Antibody mutations at the interface with a DUF1127 protein

A glutamate sits on a helix beside a patch of leucines in the DUF1127 domain-containing protein from Rhodobacterales, putting a negative charge next to a hydrophobic surface. This site was the target for an antibody Fv. All structures and outcomes here are computed predictions, untested by experiment.

Target sequence: MTYANDIRSAAPASSASFGGLFKSLAERFARYKVYRETVLELSGLTDRDLADLGMSRASINAVAYEAAYGK

Starting Fv, numbered sequentially along each chain: VH: DVKLVESGGGLVKLGGSLKLSCAASGFKLRFLHMSWVRQTPEKRLELVATIIAFTNDTYHPDTMKGRFTISRDNAKNTLYLQMSSLKSEDTALYYCARELNLNVPALAYWGQGTTLTVSS VL: DVVMTQTPLSLPVSLGDPASISCRSSQSLLDSDGDTQLHWYLQKPGQSPKLLIYKASNRASGVPDKFSGSGSGTDFTLKISRVEAEDQGVYFCSQSLDLSITFGGGTKLEIK

Here is the predicted structure of the unmutated complex.
Amino acid sequence: MTYANDIRSAAPASSASFGGLFKSLAERFARYKVYRETVLELSGLTDRDLADLGMSRASINAVAYEAAYGK
Amino acid sequence: DVKLVESGGGLVKLGGSLKLSCAASGFKLRFLHMSWVRQTPEKRLELVATIIAFTNDTYHPDTMKGRFTISRDNAKNTLYLQMSSLKSEDTALYYCARELNLNVPALAYWGQGTTLTVSS
Amino acid sequence: DVVMTQTPLSLPVSLGDPASISCRSSQSLLDSDGDTQLHWYLQKPGQSPKLLIYKASNRASGVPDKFSGSGSGTDFTLKISRVEAEDQGVYFCSQSLDLSITFGGGTKLEIK
């Protein structure tokens, strides 16, 4: 396993130590992308549409955060 | 109006596979928890699987785990249930169901159901 | 899994009389938000289930006020103040405490 290489952005490997680091960063970017896309999608809804989901416009960021980062 | 229409049921031999579909309209599937619930010939209701709002995270009861996979195609607004290794006890009417809203997980919307019959 | 037990299994009722259906859970249905995750459904002959009551006591949209739910913890009751022919069918209780949704065995209500 373990790739005690420099910390430059080498291509990740699924089981390598550096591959593990870059896989973690890739997962973090993917979660942020889900967050941004969810905010945009919910922001485009009318107040009535949001209410039908059990939401308000004030709750958009919280719901999007849970969608992206919830456990 | 919220509508759910199941399809894909039929007669399948023991050990076989089948994929059910649920076409949704009036809302985006991505925004709410969606479930498959089956009704046995004895009229008992059993959860088969749930897919979580906004994510691809899923839940399967232990008795269904490994044989049934729920999935969602957001572009087609269609929910799926992939079933494999079918057993006689899987014979049932399969419903697609949606929670009332994000705060109330009660299943407020149900389709008409599609029948799966597993024969020897 | 949370086991849901309904009684009675069969409930013959005279037209116009009240009816009461009991549901008991194997553990408390109170969630961490203080909500009770107990719901009631009616399945009329040949139809899909329809939500009647959610979170123990809240009527779903379009449900007449003759239907009322009560109870807490592990013991719950659905009451129908005046039974009509259109109320016939199978009533189910259900819990959704977590993602593991389970249903009671059903109570068949019939006009005798």
């Amino acid at each position: 396993m373990t790739y005690a290489n420099d910390i430059r952005s080498a291509a990740p490997a699924s089981s390598a130590s550096f591959g593990g680091l870059f896989k973690s960063l890739a997962e973090r970017f993917a979660r942020y992308k889900v967050y941004r896309e969810t905010v945009l999608e919910l922001s485009g809804l009318t107040d009535r549409d949001l209410a039908d989901l059990g939401m308000s416009r004030a709750s958009i960021n919280a719901v999007a955060y849970e969608a992206a980062y919830g456990k | 109006d919220v509508k759910l229409v199941e399809s894909g049921g039929g007669l399948v031999k023991l050990g076989g596979s089948l994929k059910l579909s649920c076409a949704a309209s009036g809302f985006k599937l991505r925004f709410l928890h969606m479930s498959w619930v089956r009704q046995t010939p004895e009229k008992r209701l059993e959860l088969v699987a749930t897919i979580i709002a906004f994510t691809n995270d899923t839940y399967h009861p232990d008795t269904m785990k490994g044989r049934f996979t729920i999935s969602r195609d957001n572009a087609k607004n269609t929910l799926y249930l992939q079933m494999s290794s079918l057993k006689s006890e899987d014979t049932a009417l399969y419903y697609c169901a949606r929670e009332l809203n994000l705060n109330v997980p009660a299943l407020a919307y149900w389709g008409q159901g599609t029948t799966l019959t597993v024969s020897s | 899994d949370v086991v849901m037990t309904q009684t009675p299994l069969s409930l013959p009722v005279s037209l116009g009389d009240p009816a009461s259906i009991s549901c008991r859970s194997s553990q408390s249905l109170l969630d961490s938000d203080g909500d009770t995750q107990l719901h009631w459904y009616l399945q009329k002959p040949g139809q899909s289930p329809k939500l009647l009551i959610y979170k123990a006591s809240n009527r779903a949209s379009g449900v007449p006020d003759k239907f009322s739910g009560s109870g807490s913890g592990t013991d719950f009751t659905l009451k129908i103040s005046r039974v009509e022919a259109e109320d016939q069918g199978v009533y189910f209780c259900s819990q959704s405490l977590d993602l593991s949704i389970t249903f009671g065995g059903g109570t068949k209500l019939e006009i005798k």

Initially, heavy-chain Lys28 and Arg30 in CDR-H1 formed salt bridges with that glutamate, target Glu41, and Arg30 also hydrogen-bonded to target Thr38. Heavy-chain Phe31 and Leu32, with Phe54 in CDR-H2, covered the hydrophobic surface, while CDR-H3 ran along target Leu53, Gly54 and Met55.

The first candidate changed heavy-chain lysine 28 to glycine, arginine 30 to serine, phenylalanine 31 to serine and asparagine 101 to tryptophan. Predicted binding was far weaker, and no reliable pose emerged. The short replacements probably surrendered both salt bridges and the leucine packing, though tryptophan may also have crowded target Leu53 and Gly54.

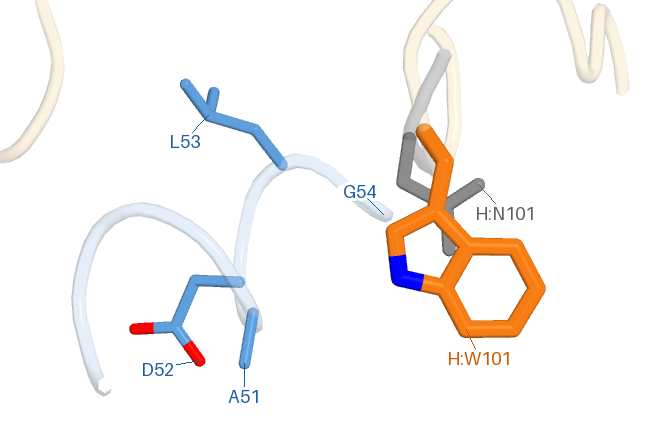
Heavy-chain asparagine 101 to tryptophan, overlaid on the earlier pose, with the old side chain gray, the new one orange and target Ala51 to Gly54 blue. Only one of the repeated predictions is pictured each time, with dashes for its possible hydrogen bonds; the text goes by what most predictions agree on, which may be fewer bonds.

The second candidate changed heavy-chain arginine 30 to tyrosine, leucine 32 to valine, threonine 55 to glutamate and leucine 102 to valine. Computed binding fell sharply, leaving the pose uncertain. Tyrosine lacks arginine's charge, and the shorter valines may have fallen short of target Leu53 and Met55.

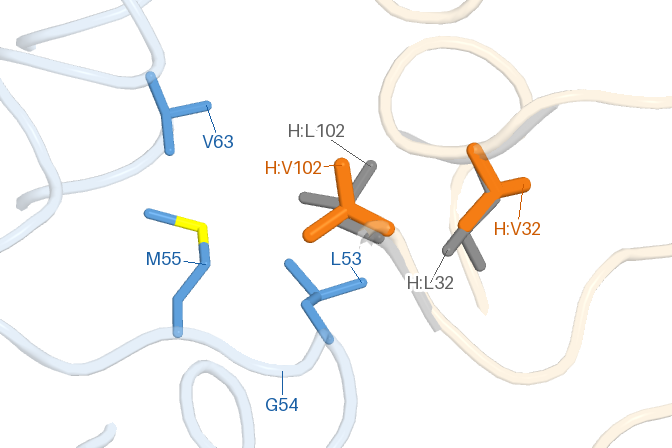
Heavy-chain leucines 32 and 102 to valine, overlaid on the earlier pose near target Leu53 and Met55.

The third candidate changed heavy-chain phenylalanine 31 to leucine and phenylalanine 54 to methionine. The pair was expected to enhance affinity and became the running best. Leu31 kept target Glu41, Leu42 and Leu53 but released Leu45; Met54 kept target Thr38, Val63 and Ala67 but released Leu42. Heavy-chain Arg30 gained a salt bridge to target Glu37, while heavy-chain Leu102 left target Met55. Flexible aliphatic side chains may fit here more comfortably than two rings, although neither mutation was tested alone.

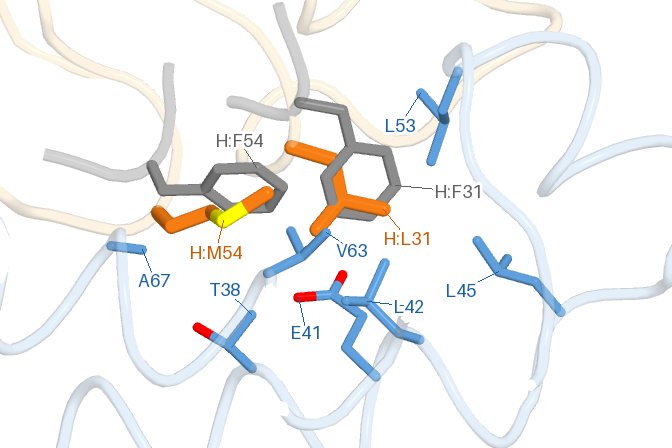
Heavy-chain phenylalanine 31 to leucine and phenylalanine 54 to methionine, among target Thr38, Leu42, Leu53 and Val63.

The fourth candidate changed heavy-chain leucine 31 to phenylalanine and leucine 102 to isoleucine, and was predicted to destabilize the complex greatly. The ring regained target Leu45. Ile102 kept the backbone hydrogen bond to target Leu53 but moved its packing to Gly54, Met55 and Val63. The pose shifted and the bridge to target Glu37 disappeared, suggesting that broader contact came with a poorer fit.

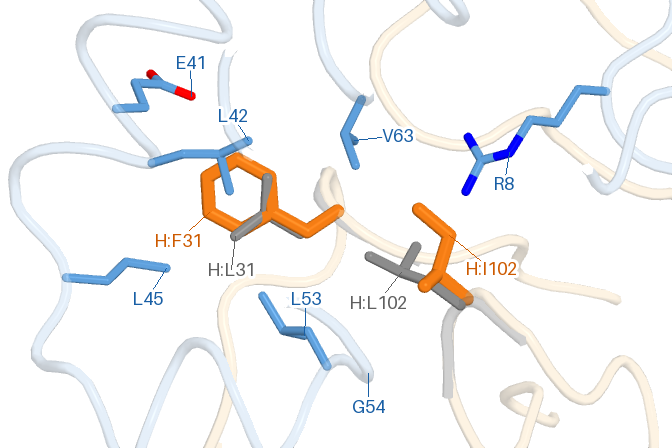
Heavy-chain leucine 31 to phenylalanine and leucine 102 to isoleucine near target Leu45, Leu53 and Val63, with the old binder overlaid on the new pose.

The fifth candidate changed heavy-chain arginine 30 to glutamate and methionine 54 to leucine. Predicted binding was much weaker, with no dependable pose. An acid facing target Glu37 and Glu41 probably turned attraction into repulsion; the leucine's share was unclear.

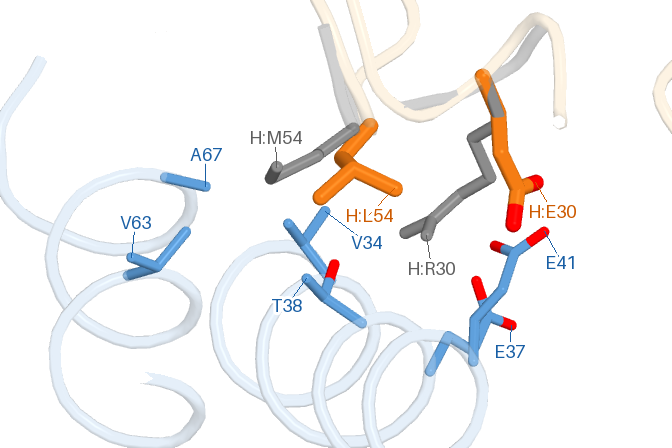
Heavy-chain arginine 30 to glutamate and methionine 54 to leucine, overlaid on the earlier pose near target Glu37, Glu41 and Val63.

The sixth candidate, heavy-chain arginine 30 to tyrosine with leucine 100 to valine, was expected to hurt considerably. The antibody could not be placed reliably. Leu100 in CDR-H3 had only grazed target Asp52, making arginine's lost salt bridges the likelier cause.

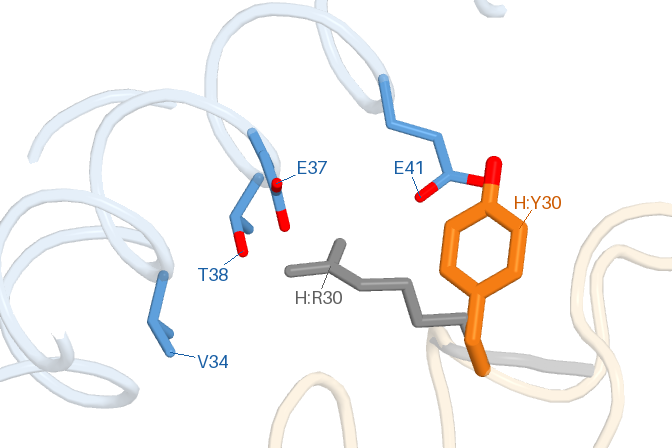
Heavy-chain arginine 30 to tyrosine, overlaid on the earlier pose near target Glu37, Thr38 and Glu41.

The seventh candidate combined heavy-chain lysine 28 to arginine with arginine 30 to tyrosine. Computed binding went down steeply, again without a settled pose. Lys28 had rested against target Glu41 and Leu45, and an arginine there apparently could not replace the one at position 30.

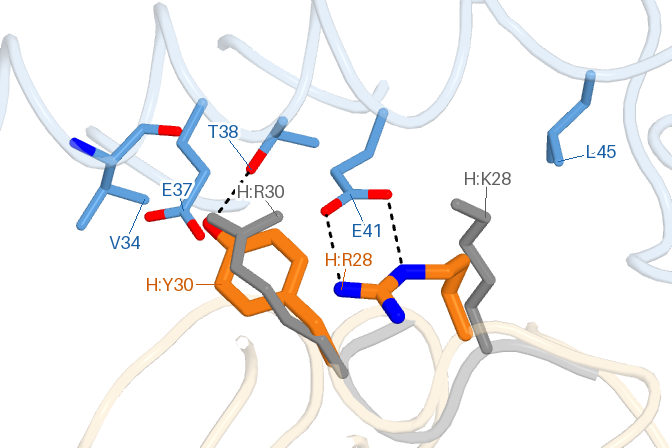
Heavy-chain lysine 28 to arginine and arginine 30 to tyrosine, beside target Thr38, Glu41 and Leu45.

The eighth candidate changed heavy-chain leucine 32 to isoleucine and threonine 55 to valine. It was predicted to stabilize the complex and became the running best. Ile32 still lay against target Leu53, and Val55, like threonine, only brushed target Val34 and Ala67. Heavy-chain Leu102 moved its packing from target Leu53 to Met55, and the bridge to target Glu37 was lost. Exchanging a hydroxyl for a methyl may suit those nonpolar neighbours, but the contacts did not clearly explain the gain.

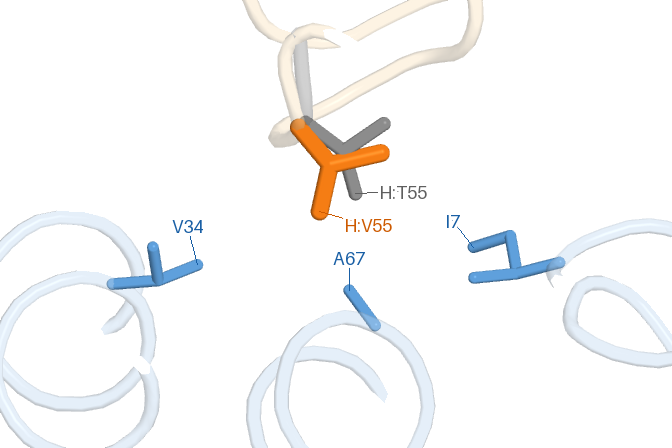
Heavy-chain threonine 55 to valine near target Val34 and Ala67, with the old binder overlaid on the new pose.

The ninth candidate changed heavy-chain leucine 31 to proline and isoleucine 52 to valine, and was expected to reduce affinity. Proline retained target Leu53 but lost Glu41 and Leu42, and heavy-chain Leu102 left target Met55. Position 52 in CDR-H2 made no consistent contact either way, so proline's shorter reach was the more plausible cause.

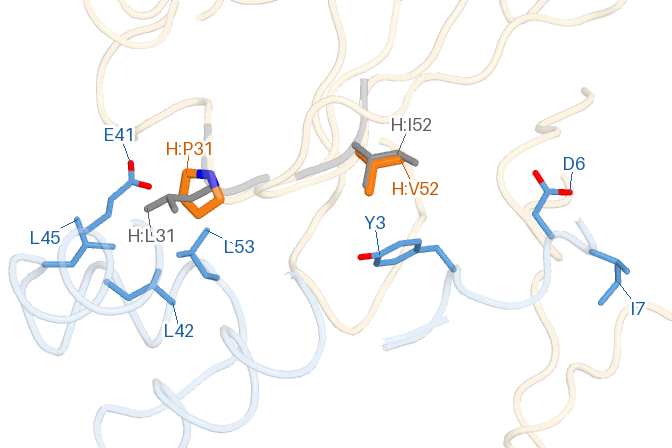
Heavy-chain leucine 31 to proline and isoleucine 52 to valine, with target Glu41, Leu42 and Leu53.

The tenth candidate changed heavy-chain isoleucine 32 to proline, isoleucine 52 to methionine and arginine 98 to methionine, plus light-chain aspartate 33 to glutamate. Predicted binding was far weaker and the pose unresolved. Proline may have distorted CDR-H1 beside target Leu53, while Met98 removed a positive charge that had skimmed target Asp52. The other positions had lacked stable target contacts.

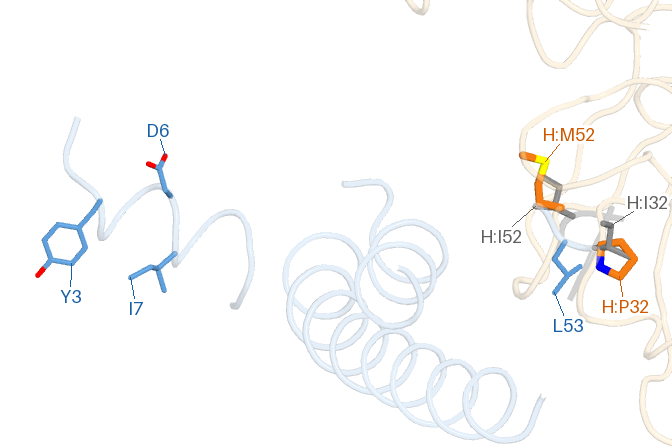
Heavy-chain isoleucine 32 to proline and isoleucine 52 to methionine, with target Ile7 and Leu53.

The eleventh candidate changed heavy-chain leucine 31 to phenylalanine, histidine 33 to aspartate, alanine 53 to arginine and leucine 102 to tyrosine. Computed binding dropped markedly. Phe31 reached target Leu45, and Tyr102 added target Val63 and a hydrogen bond to Glu66, but heavy-chain Arg30 lost its hold on target Thr38. The rings may have disturbed the fit, or the new charges, neither steadily touching the target, may have unsettled the loops.

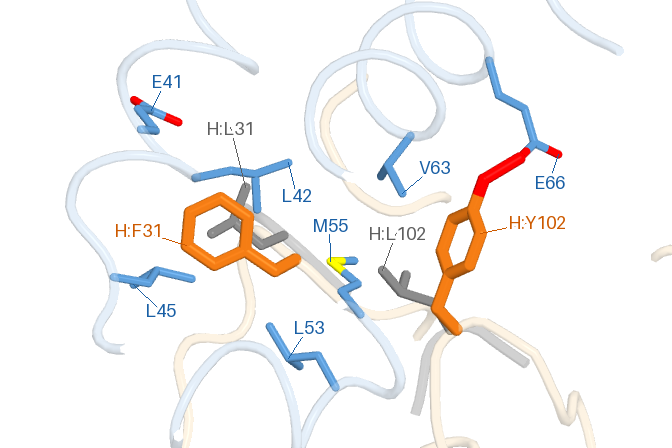
Heavy-chain leucine 31 to phenylalanine and leucine 102 to tyrosine, with target Leu45, Met55 and Glu66.

The twelfth candidate, heavy-chain arginine 30 to threonine with isoleucine 52 to tyrosine, was predicted to destabilize the complex severely. Neither new residue engaged the target consistently. Heavy-chain Lys28 regained its bridge to target Glu41, apparently too little to offset arginine's lost bonds to target Thr38 and Glu41.

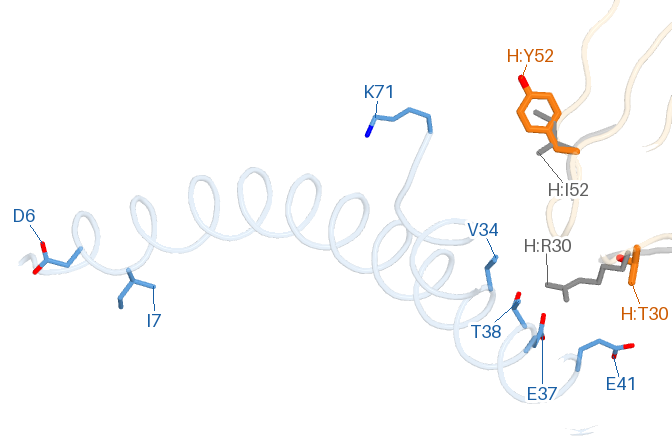
Heavy-chain arginine 30 to threonine and isoleucine 52 to tyrosine, with target Thr38 and Glu41.

The thirteenth candidate changed heavy-chain isoleucine 32 to tryptophan and asparagine 103 to isoleucine. It was expected to hurt badly and gave no trustworthy pose. Tryptophan may be too bulky beside target Leu53, and isoleucine's side chain cannot reproduce asparagine's hydrogen bond to the backbone of target Gly54.

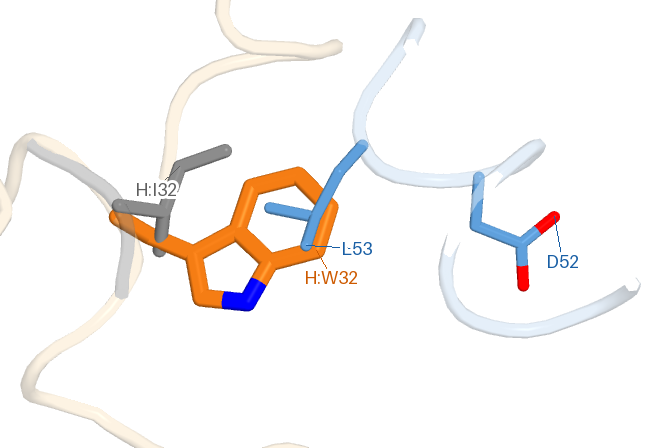
Heavy-chain isoleucine 32 to tryptophan, beside target Asp52 and Leu53.

The fourteenth candidate changed heavy-chain leucine 31 to isoleucine, isoleucine 52 to glutamine, alanine 53 to glycine and asparagine 103 to glutamine. Predicted binding was much weaker. Ile31 kept leucine's partners and Gln103 still bonded to target Gly54, but heavy-chain Ile32 lost target Leu53, and heavy-chain Leu102 traded target Met55 for Leu53. These modest rearrangements hardly explained so large a loss.

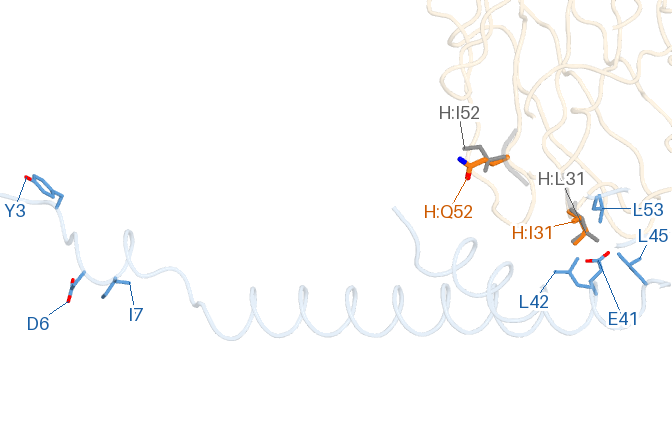
Heavy-chain leucine 31 to isoleucine and isoleucine 52 to glutamine, with target Glu41, Leu42 and Leu53.

The fifteenth candidate changed heavy-chain histidine 33 to aspartate and methionine 54 to phenylalanine, and was expected to reduce affinity greatly. The ring recovered target Leu42 and contacts appeared elsewhere, yet heavy-chain Arg30 no longer nestled against target Thr38. Ring bulk or an indirect effect of Asp33, which had no steady target partner, could have been responsible.

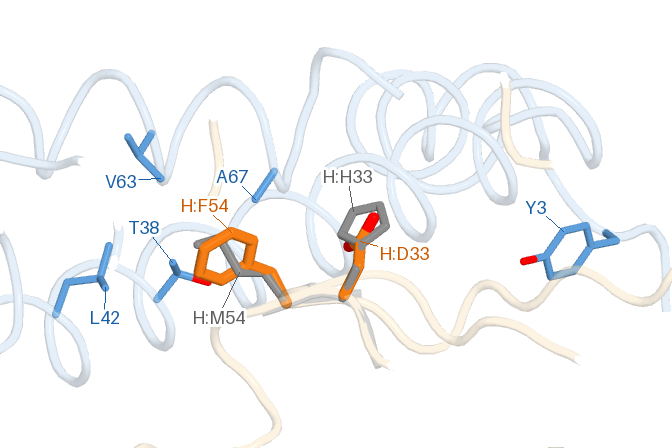
Heavy-chain histidine 33 to aspartate and methionine 54 to phenylalanine, with target Thr38, Leu42 and Val63.

The sixteenth candidate changed heavy-chain lysine 28 to histidine, leucine 29 to isoleucine and valine 104 to isoleucine, plus light-chain aspartate 33 to asparagine. Computed binding went up, making it the running best. Where lysine had only grazed target Glu41 and Leu45, histidine lay against both and hydrogen-bonded to the glutamate. A compact polar ring plausibly suits this boundary between charge and hydrophobic surface, though the other mutations, without lasting target contacts, may have helped indirectly.

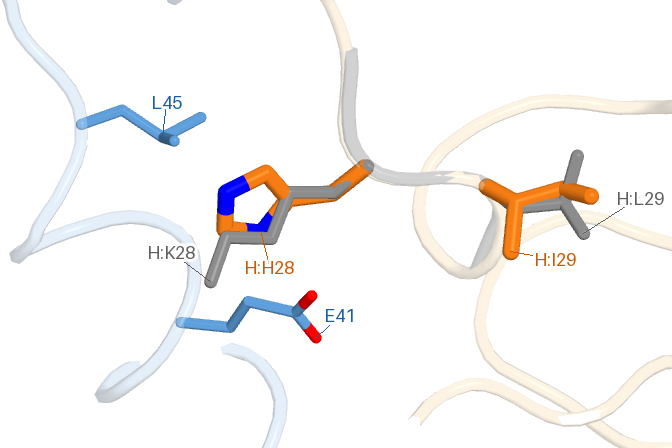
Heavy-chain lysine 28 to histidine and leucine 29 to isoleucine, with target Glu41 and Leu45.

That candidate was the best overall, combining its own mutations with those of the third and eighth. Its interface was confidently modelled, and its predicted binding was far stronger than the starting antibody's.

Final Fv: VH: DVKLVESGGGLVKLGGSLKLSCAASGFHIRLIHMSWVRQTPEKRLELVATIIAMVNDTYHPDTMKGRFTISRDNAKNTLYLQMSSLKSEDTALYYCARELNLNIPALAYWGQGTTLTVSS VL: DVVMTQTPLSLPVSLGDPASISCRSSQSLLDSNGDTQLHWYLQKPGQSPKLLIYKASNRASGVPDKFSGSGSGTDFTLKISRVEAEDQGVYFCSQSLDLSITFGGGTKLEIK

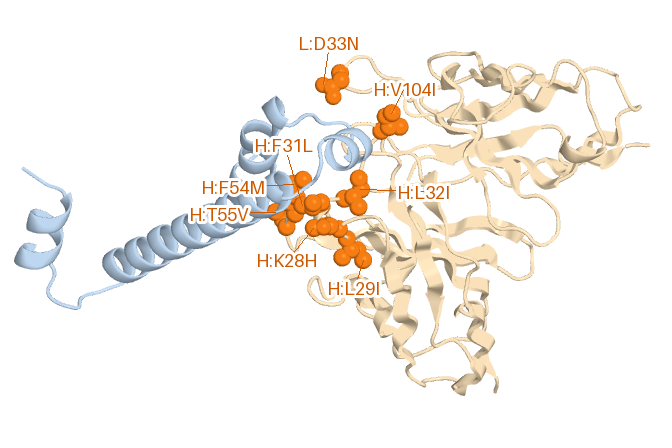
The final complex, with the target pale blue, the antibody pale orange and side chains that differ from the start as orange spheres.

The predictions favored an interface carried by the heavy chain. Its polar side used Arg30 against target Thr38 and Glu41, supported by heavy-chain His28. Its hydrophobic side used medium-sized aliphatic residues: heavy-chain Leu31 and Ile32 around target Leu53, and heavy-chain Met54 against target Thr38, Val63 and Ala67. Heavy-chain Asn101, Leu102 and Asn103 held target Leu53 and Gly54 through packing and hydrogen bonds to the target backbone.

The predictions disfavored every candidate that replaced heavy-chain Arg30, put proline in CDR-H1, or introduced a large aromatic at heavy-chain position 31, 32, 54, 101 or 102, although these changes always came with others. Additional contacts alone were a poor guide to predicted affinity.